Reading a minibinder interface on an N-acetyltransferase

A phenylalanine sits on a strand of our target, an N-acetyltransferase from Alphaproteobacteria, and offers its flat aromatic ring as a surface for a helix to lie against. We study this site through a ranked series of variants of a 63-residue helical minibinder, each made from the best design so far and compared with it. All the structures and binding effects described here are computed, and none is measured.

Target sequence: MKVRLAVVEDIPAINALTQRSIRALHEGHYPPATIESAIRHAYGVDWQLVRDGSYFVAELDRGLAGAGGWSWRKTIAGAHGPNDPPGDPLDPSVDAARIRAFYVDPDLAGRGVGTALLKASEREACNASFARAALTSTLPARPFYARHGYALIEPFELPLPDGSSLTLMLMEKRLRN

Starting binder sequence: SEEKVRQLIEVWRRQASPEETEAFLKYLENPVYRRFAERLLEKNSVQKVYRQIKIALASMINL

Computed backbone of the complex, before any changes:
């Protein structure tokens, strides 16, 4: 398994992986219409993460197995497109680093792909002097983050344009070097 | 209620940055999202709704 930084040319493949991952992982946890609405409106590659050099891909012999990263920047509303200005930096002395946009190929689950991506992201956040990391977890992903030391802070609802909502969980971990 | 929505807007103006408040006001222009905020306000304090919508806005992804 090879973990490397994503480049802009990876974005189409990452978007395809994201859709497969979301559909497979969310089945049985959210209504099907909610899953499709979330794919359309809530998920996708944040170009800022790729351009910042803080987004990773994991490759196996058959190609892209997963993607995930982190950010030292504030997120005000939604992901950054190719023409959006970068967000303002977080303050590592008071803010948590943001763990962002983790997707694993459902056919390659259980091979340590998510763990490798999370460890790379946390190492980089530590190297950037963050003492904490925070993330927004889906219901099915919660056990993965809990196993890696993330504690539930607060559940919340992400509203979708079709009038449905997606239950998500804000989680946080104290980082160590 | 409409009064609670006004109170929520005022919390955003006092506690959030101008850019964050602008994003929230744009969010409220969508009737689906406005109705969702009103439903949250029926069951929760204005301060709790402020925090939950702030988290939700930061979690939204535009493609």
């Amino acid at each position: 398994m090879k973990v490397r930084l994503a480049v802009v040319e990876d974005i189409p493949a990452i978007n395809a992986l994201t859709q497969r991952s979301i559909r497979a992982l969310h089945e049985g946890h959210y209504p099907p219409a909610t899953i499709e609405s979330a794919i359309r409106h809530a998920y996708g590659v944040d170009w800022q993460l790729v351009r910042d050099g803080s987004y990773f891909v994991a490759e196996l012999d058959r190609g892209l197995a997963g993607a995930g990263g982190w950010s030292w920047r504030k997120t005000i509303a939604g992901a950054h497109g190719p023409n959006d200005p970068p967000g303002d930096p977080l303050d590592p002395s008071v803010d948590a680093a943001r763990i962002r946009a983790f997707y694993v190929d459902p056919d390659l689950a259980g091979r340590g792909v998510g763990t490798a991506l999370l460890k790379a992201s946390e190492r980089e956040a530590c190297n950037a002097s963050f003492a904490r990391a925070a993330l927004t977890s889906t219901l099915p992903a919660r056990p993965f983050y809990a196993r890696h030391g993330y504690a539930l802070i607060e559940p919340f609802e992400l509203p979708l344009p079709d009038g449905s909502s997606l239950t998500l969980m804000l989680m946080e971990k104290r980082l160590r070097n | 209620s409409e009064e609670k929505v006004r109170q929520l807007i005022e919390v955003w103006r006092r506690q959030a940055s101008p850019e964050e408040t602008e994003a929230f006001l744009k969010y409220l222009e969508n009737p689906v999202y406005r109705r969702f905020a009103e439903r949250l306000l029926e069951k929760n304090s204005v301060q709790k709704v402020y925090r939950q919508i702030k988290i939700a806005l930061a979690s939204m992804i535009n493609l």

That phenylalanine is the target's Phe156. In the starting model, Gln52, Ile55 and Ala56 of the binder's fourth helix gather around it. Further along the target chain, the stretch from Glu157 to Pro161 meets Tyr27 of the binder's second helix and Val32, Tyr33 and Phe36 of its third. The binder ends in a short tail, where Met60 makes a backbone hydrogen bond to the target's Gly78 and Ile61 rests against the target's Ala42, Tyr43, Gly44 and Ala79.

Under S59N, predicted affinity for the target holds steady. Ser59, in the binder's fourth helix, only grazes the target's Ala42, Thr136 and Phe156. The longer asparagine lies against Thr136 and Phe156 and forms a hydrogen bond with the threonine, while the binder's Ile61 loses touch with the target's Gly44. Gain and loss may cancel, and we keep the starting design.

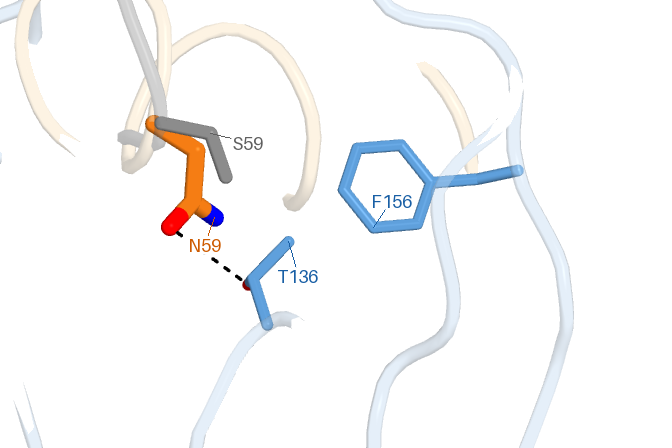
S59N beside the target's Thr136 and Phe156, with the old side chain in gray, the new one in orange and target residues in blue. In every panel, a dashed line is a polar contact in that particular model; some don't hold up in repeat predictions, and the text doesn't count them.

As far as binding the target goes, E19A/Y33K is predicted to be detrimental. The binder's Glu19 touches the target's Ile76 and sits near the like-charged Asp88, while its Tyr33 covers the target's Pro159, Leu160 and Pro161. The variant cannot be placed reliably on the target, so we reason from the old contacts. Losing an aromatic ring over a nonpolar patch plausibly outweighs any relief of charge repulsion, though the edits are not separated.

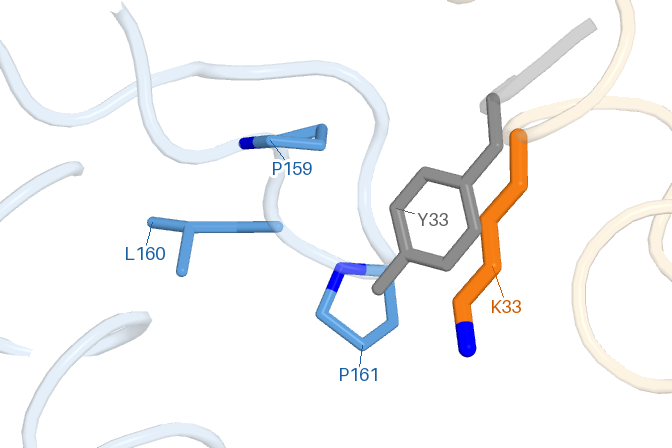
Y33K with the target's Pro159, Leu160 and Pro161.

It seems from the modelling that the F36L/I55R variant binds the target less strongly than the best design so far. The binder's Phe36 lies on the target's Glu157 and Pro159, and its Ile55 on Phe156 and Leu170. No dependable structure emerges for the variant. One edit shrinks a hydrophobic side chain and the other brings a charge to a greasy surface, so either could be responsible.

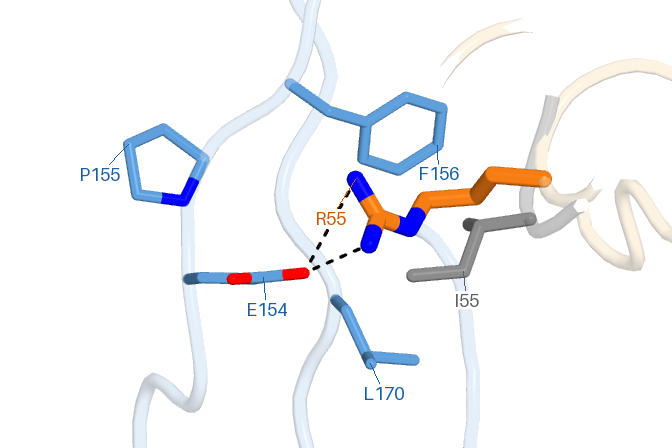
I55R near the target's Glu154, Pro155, Phe156 and Leu170.

K48N/A56F is expected to weaken binding. Both positions lie in the binder's fourth helix, where Lys48 just reaches the target's Glu154 and Ala56 sits directly against Phe156. The new contacts are uncertain. A ring may be too large for the space a methyl group occupies, although removing a positive charge near a glutamate could also matter.

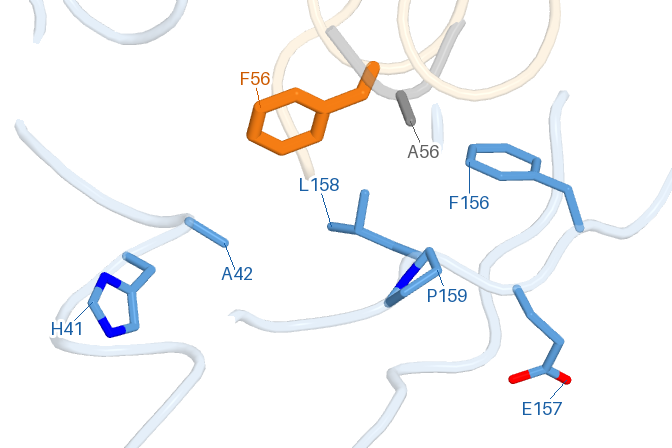
A56F among the target's His41, Ala42 and Phe156 through Pro159.

Under E19N/L63Y, computed affinity stays about level. The binder's last residue, Leu63, has no steady partner, whereas tyrosine lies against the target's Ile22, Leu25, His26, Tyr43, Phe102, Tyr103 and Thr138. It hydrogen bonds to Tyr43 and, through its backbone, to Phe102 and Tyr145. The binder also shifts: its Ser59 and Met60 gain the target's Thr136 and Arg100, its Ile61 leaves Ala42 and Gly44, and its Asn19 only skims Ile76 and Asp88. Notice that a richer set of contacts need not mean a better design. Neither edit is carried forward.

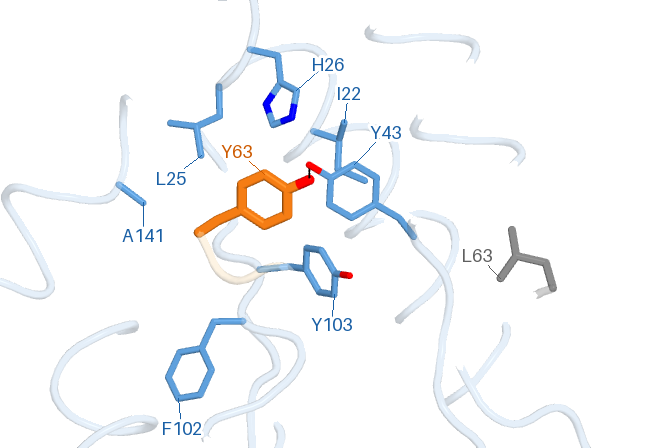
L63Y, with the old binder laid onto the new pose, among target residues including Ile22, His26, Tyr43, Phe102 and Tyr103.

For binding the target, A23Y/Y33M is computed to be detrimental. Ala23, in the binder's second helix, is in faint contact with the target's Ile76 and Ala77, and a tyrosine might crowd that loop. Methionine at binder position 33 stays nonpolar but offers the target's prolines no flat face. Without a trustworthy model of the complex, both explanations remain open.

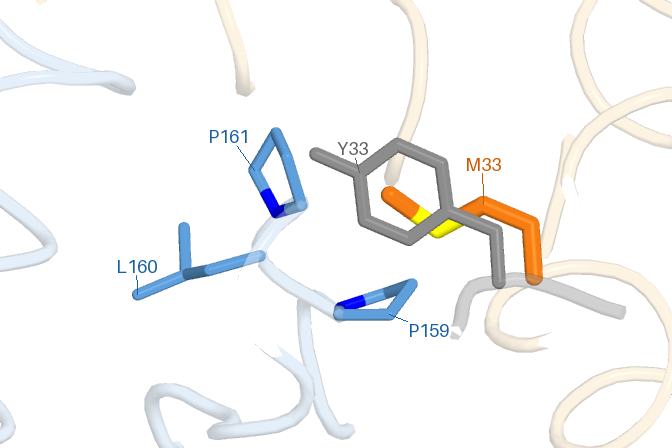
Y33M against the target's Pro159, Leu160 and Pro161.

The L57H/I61W variant seems, by prediction, to bind less strongly than the best design so far. The binder's Leu57 brushes the target's Ile76 and Ala77, and its Ile61 fits against Ala42 through Gly44 and Ala79. The variant finds no convincing placement. Tryptophan may be too bulky for the tail's position, but the more polar histidine could share the blame.

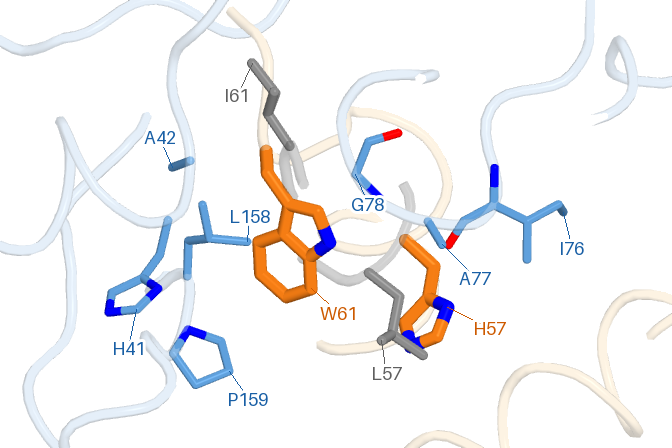
I61W and L57H near the target's His41, Ala42, Ile76, Ala77 and Gly78.

I61V is expected to weaken binding. This edit removes just one carbon from a side chain in the binder's tail, yet the binding arrangement becomes uncertain. Valine may give up some of isoleucine's contact with the target around Ala42 and Tyr43 while keeping the branching that restricts the backbone.

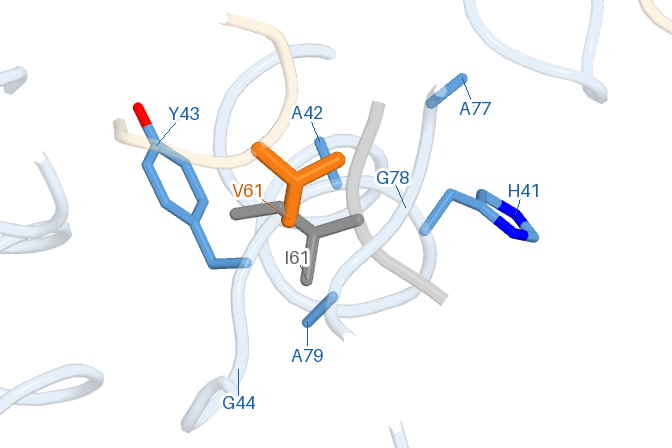
I61V beside the target's His41 through Gly44 and Ala77 through Ala79.

Under E20S/F36M, predicted affinity goes down. The binder's Glu20 has only marginal contact with the target's Ile76, whereas its Phe36 rests on Glu157 and Pro159. We have no reliable view of the replacements. Both variants that remove the Phe36 ring fare worse, which suggests that the ring is useful, but each carries a second edit.

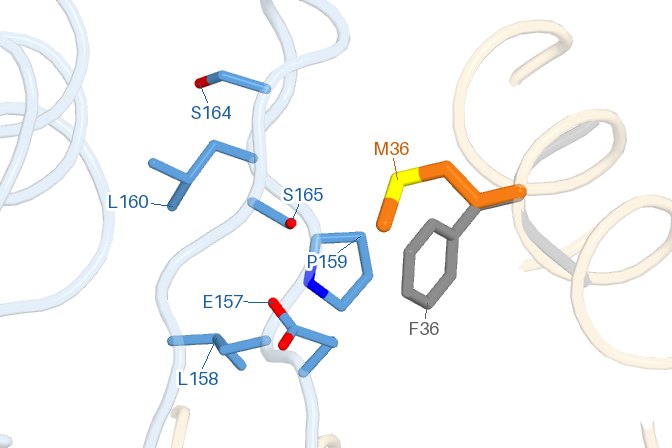
F36M, with the variant laid onto the earlier design's pose, near the target's Glu157 through Leu160, Ser164 and Ser165.

As far as modelled binding goes, V32Y is detrimental. Val32, in the binder's third helix, makes a compact nonpolar contact with the target's Pro161. With tyrosine there, the complex has no well-defined arrangement. We can infer that the larger ring fits poorly, even though aromatic residues often pair well with proline.

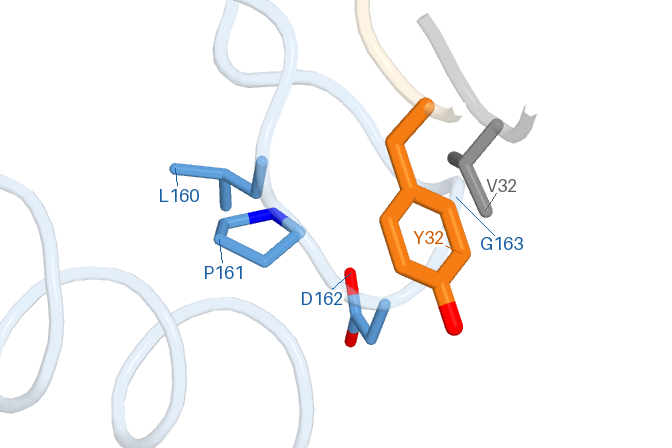
V32Y beside the target's Leu160, Pro161, Asp162 and Gly163.

In the calculations, the Q52F/I61M variant seems to hold the target less strongly than the best design so far. The binder's Gln52 hydrogen bonds to the target's Glu154 and to the backbone of Pro155, and a phenylalanine side chain can do neither. Methionine also changes the shape that the tail presents near the target's Ala42. The new contacts are unresolved, and we cannot divide the loss between the edits.

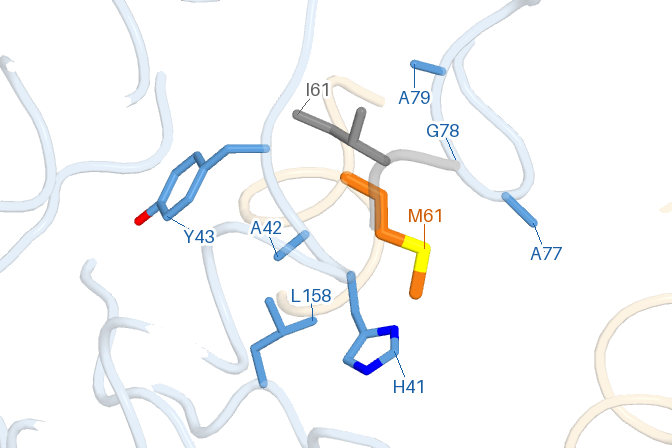
I61M, with the variant laid onto the earlier design's pose, among the target's His41 through Tyr43, Ala77 through Ala79 and Leu158.

Q52K/A56L is expected to make binding weaker. Lysine at binder position 52 could in principle pair with the target's Glu154, but no credible structure shows it doing so. It lacks glutamine's ability both to donate and to accept hydrogen bonds, and leucine adds bulk where the binder's Ala56 meets the target's Phe156. Either may disturb the helix's seat on the strand.

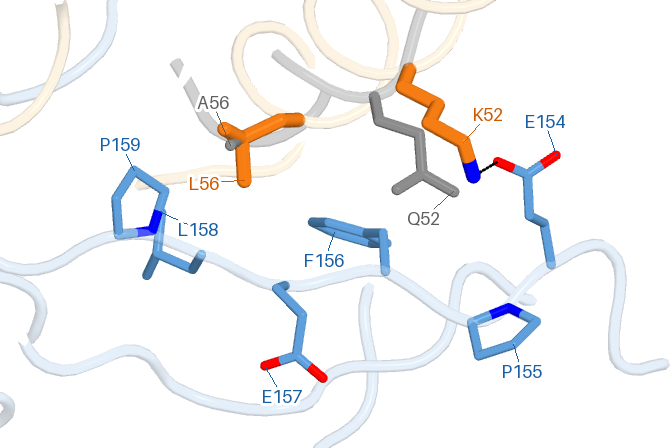
A56L and Q52K along the target's strand from Glu154 to Pro159.

Under I61G, predicted affinity for the target goes up. Isoleucine's side-chain contacts give way to backbone hydrogen bonds between the binder's Gly61 and the target's His41 and Ala42. The neighbouring binder residue, Asn62, now bonds backbone to backbone with Ala42, touches Ala79 and hydrogen bonds to Arg100. Glycine probably lets the tail approach and bend in a way that isoleucine, valine, methionine and tryptophan hinder. This variant becomes the best design so far.

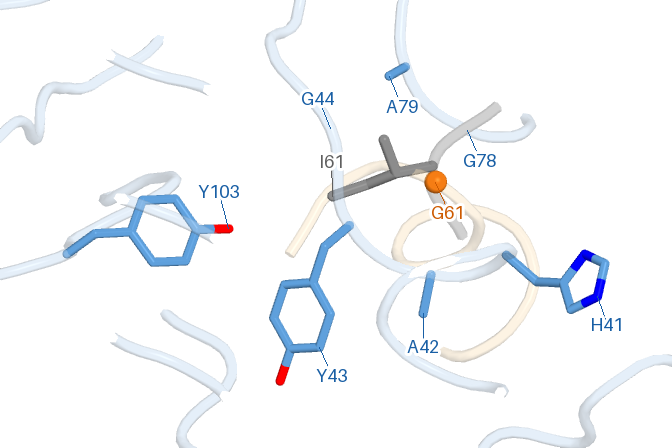
I61G with the target's His41 through Gly44, Gly78, Ala79 and Tyr103.

Where binding the target is concerned, Y33H is predicted to be strongly detrimental. Here the binder's Tyr33 is changed alone, so the loss belongs to this position. The variant cannot be positioned with any assurance. Histidine is aromatic, but it is smaller and more polar, and it likely covers the target's Pro159, Leu160 and Pro161 poorly.

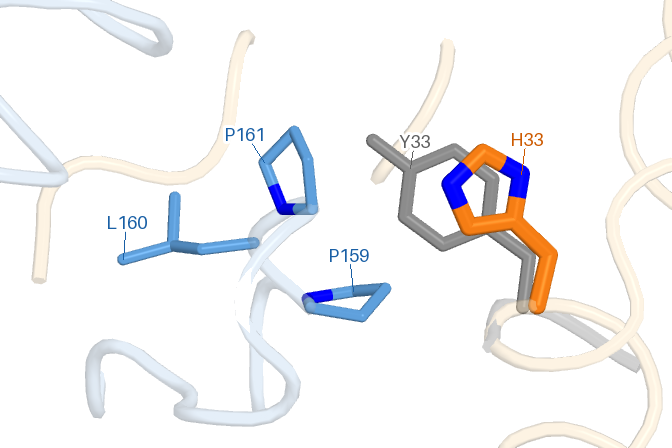
Y33H, with the variant laid onto the earlier design's pose, over the target's Pro159, Leu160 and Pro161.

It seems from the prediction that the A56L/L57A variant binds far less strongly than the best design so far. In that design, the binder's Ala56 meets the target's Phe156, and its Leu57 lies on Ala77 and makes a backbone hydrogen bond with Gly78. The variant's geometry is unsettled. It may add bulk where space is tight while taking it away where it supports the target's loop.

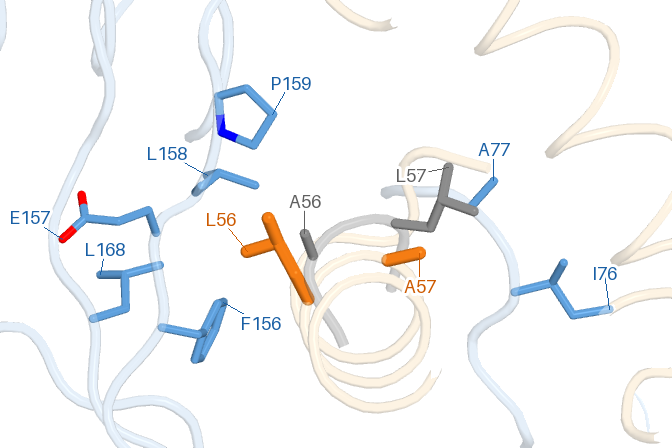
A56L and L57A, with the variant laid onto the earlier design's pose, near the target's Ile76, Ala77, Phe156 through Pro159 and Leu168.

Y33L/A56S is expected to weaken binding. Leucine at binder position 33 keeps the target's Pro159 but no longer reaches Leu160 or Pro161. The binder's Ser56 trades contact with Phe156 for a hydrogen bond to the backbone of the target's Glu157, and its Met60 loses Pro159. The new bond apparently does not repay the lost nonpolar contact.

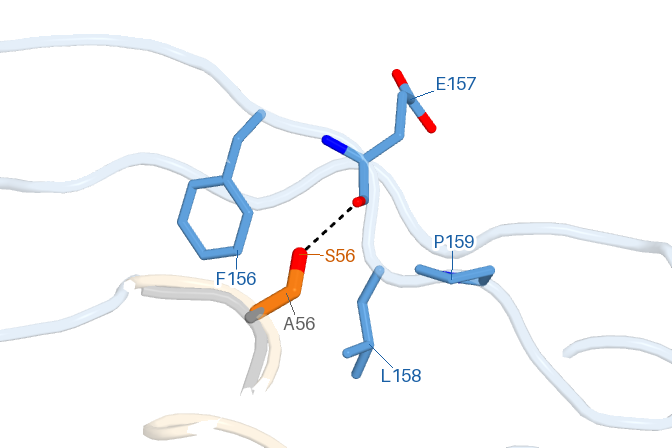
A56S beside the target's Phe156, Glu157, Leu158 and Pro159.

Under I55L/S59A, computed affinity goes up sharply. The binder's Leu55 lies on the target's Phe156, as isoleucine does, and its Ala59 now sits against the ring that serine only grazes. The binder's Arg51 gains contact with the target's Glu154 and its Ala56 with Leu158, though its Met60 loses Pro159. Leucine and alanine both favor helices more than the residues they replace, so a steadier helix with a less polar face is a reasonable explanation. The credit belongs to the pair, and both edits are carried forward.

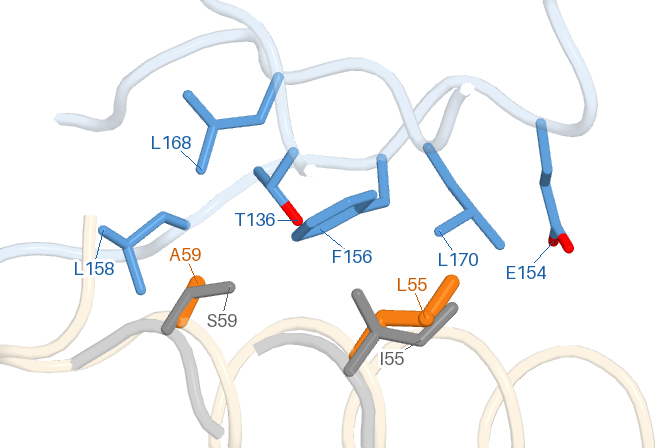
S59A and I55L around the target's Phe156, with Thr136, Glu154, Leu158, Leu168 and Leu170.

As far as binding the target goes, Y27F/A58Q is predicted to be beneficial. Binder position 27 loses a hydroxyl and stays on the target's Pro159, while position 58 gains a longer polar side chain and stays on the target's Thr75. A backbone hydrogen bond from position 58 to the target's Ile76 disappears. These contacts do not explain the gain. Both edits join the best design so far.

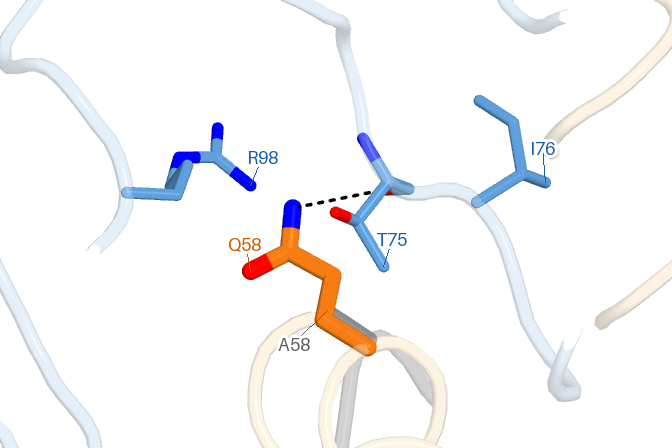
A58Q near the target's Thr75, Ile76 and Arg98.

The F36W/L55W variant seems, as modelled, to bind less strongly than the best design so far. The binder's Trp36 keeps phenylalanine's partners, the target's Glu157 and Pro159, and its Trp55 spreads from Phe156 onto Glu154 and Leu170. However, the binder's Arg51 no longer rests on Glu154, and its Gly61 loses the backbone bond to His41. The larger rings may displace interactions worth more than those they add, and neither edit is kept.

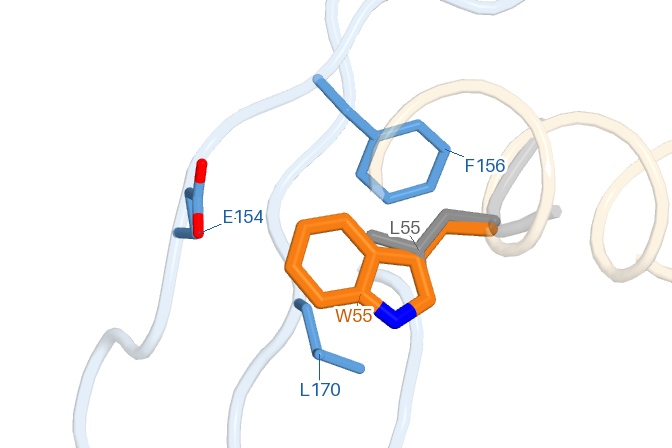
L55W against the target's Glu154, Phe156 and Leu170.

The best design overall carries Y27F/I55L/A58Q/S59A/I61G. It is predicted to bind far better than the starting design, and its interface is modelled with confidence.

Final binder sequence: SEEKVRQLIEVWRRQASPEETEAFLKFLENPVYRRFAERLLEKNSVQKVYRQIKLALQAMGNL

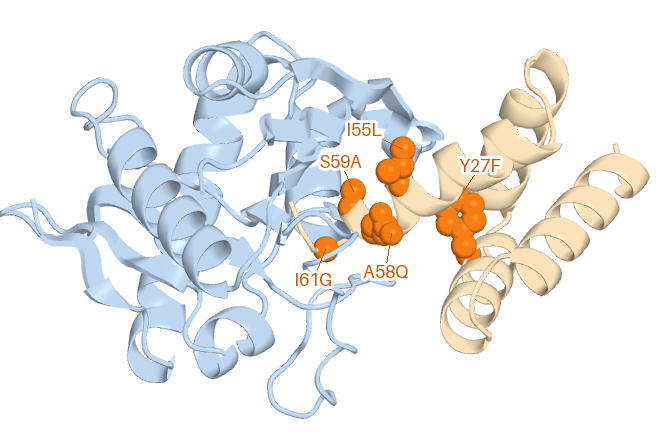
The whole final complex, with the target in pale blue, the binder in pale orange and the side chains that differ from the start as orange spheres.

What, then, does this target want from a binder? Around its Phe156, the predictions favor a helix with modest nonpolar side chains: leucine at binder position 55 and alanine at 56 and 59. Polar partners border that face, with the binder's Gln52 hydrogen bonding to the target's Glu154 and Pro155 and its Arg51 forming a salt bridge to Glu154. The binder's Leu57 and Gln58 meet the target's loop at Ala77 and Thr75. Over the target's Pro159 to Pro161, the predictions favor aromatic rings at binder positions 27, 33 and 36 beside a compact valine at 32, and among those rings the evidence is clearest for Tyr33.

In the tail, they favor glycine at 61, with binder residues 60 through 63 making backbone hydrogen bonds to the target's Gly78, His41 and Ala42, and Leu63 settling against the target's Tyr43, Thr136 and Leu168. The predictions argue directly against histidine at binder position 33, tyrosine at 32 and valine at 61. On the less certain evidence of paired edits, they also argue against bulk at 56, arginine or tryptophan at 55, large side chains at 61, and replacing Phe36 or Gln52.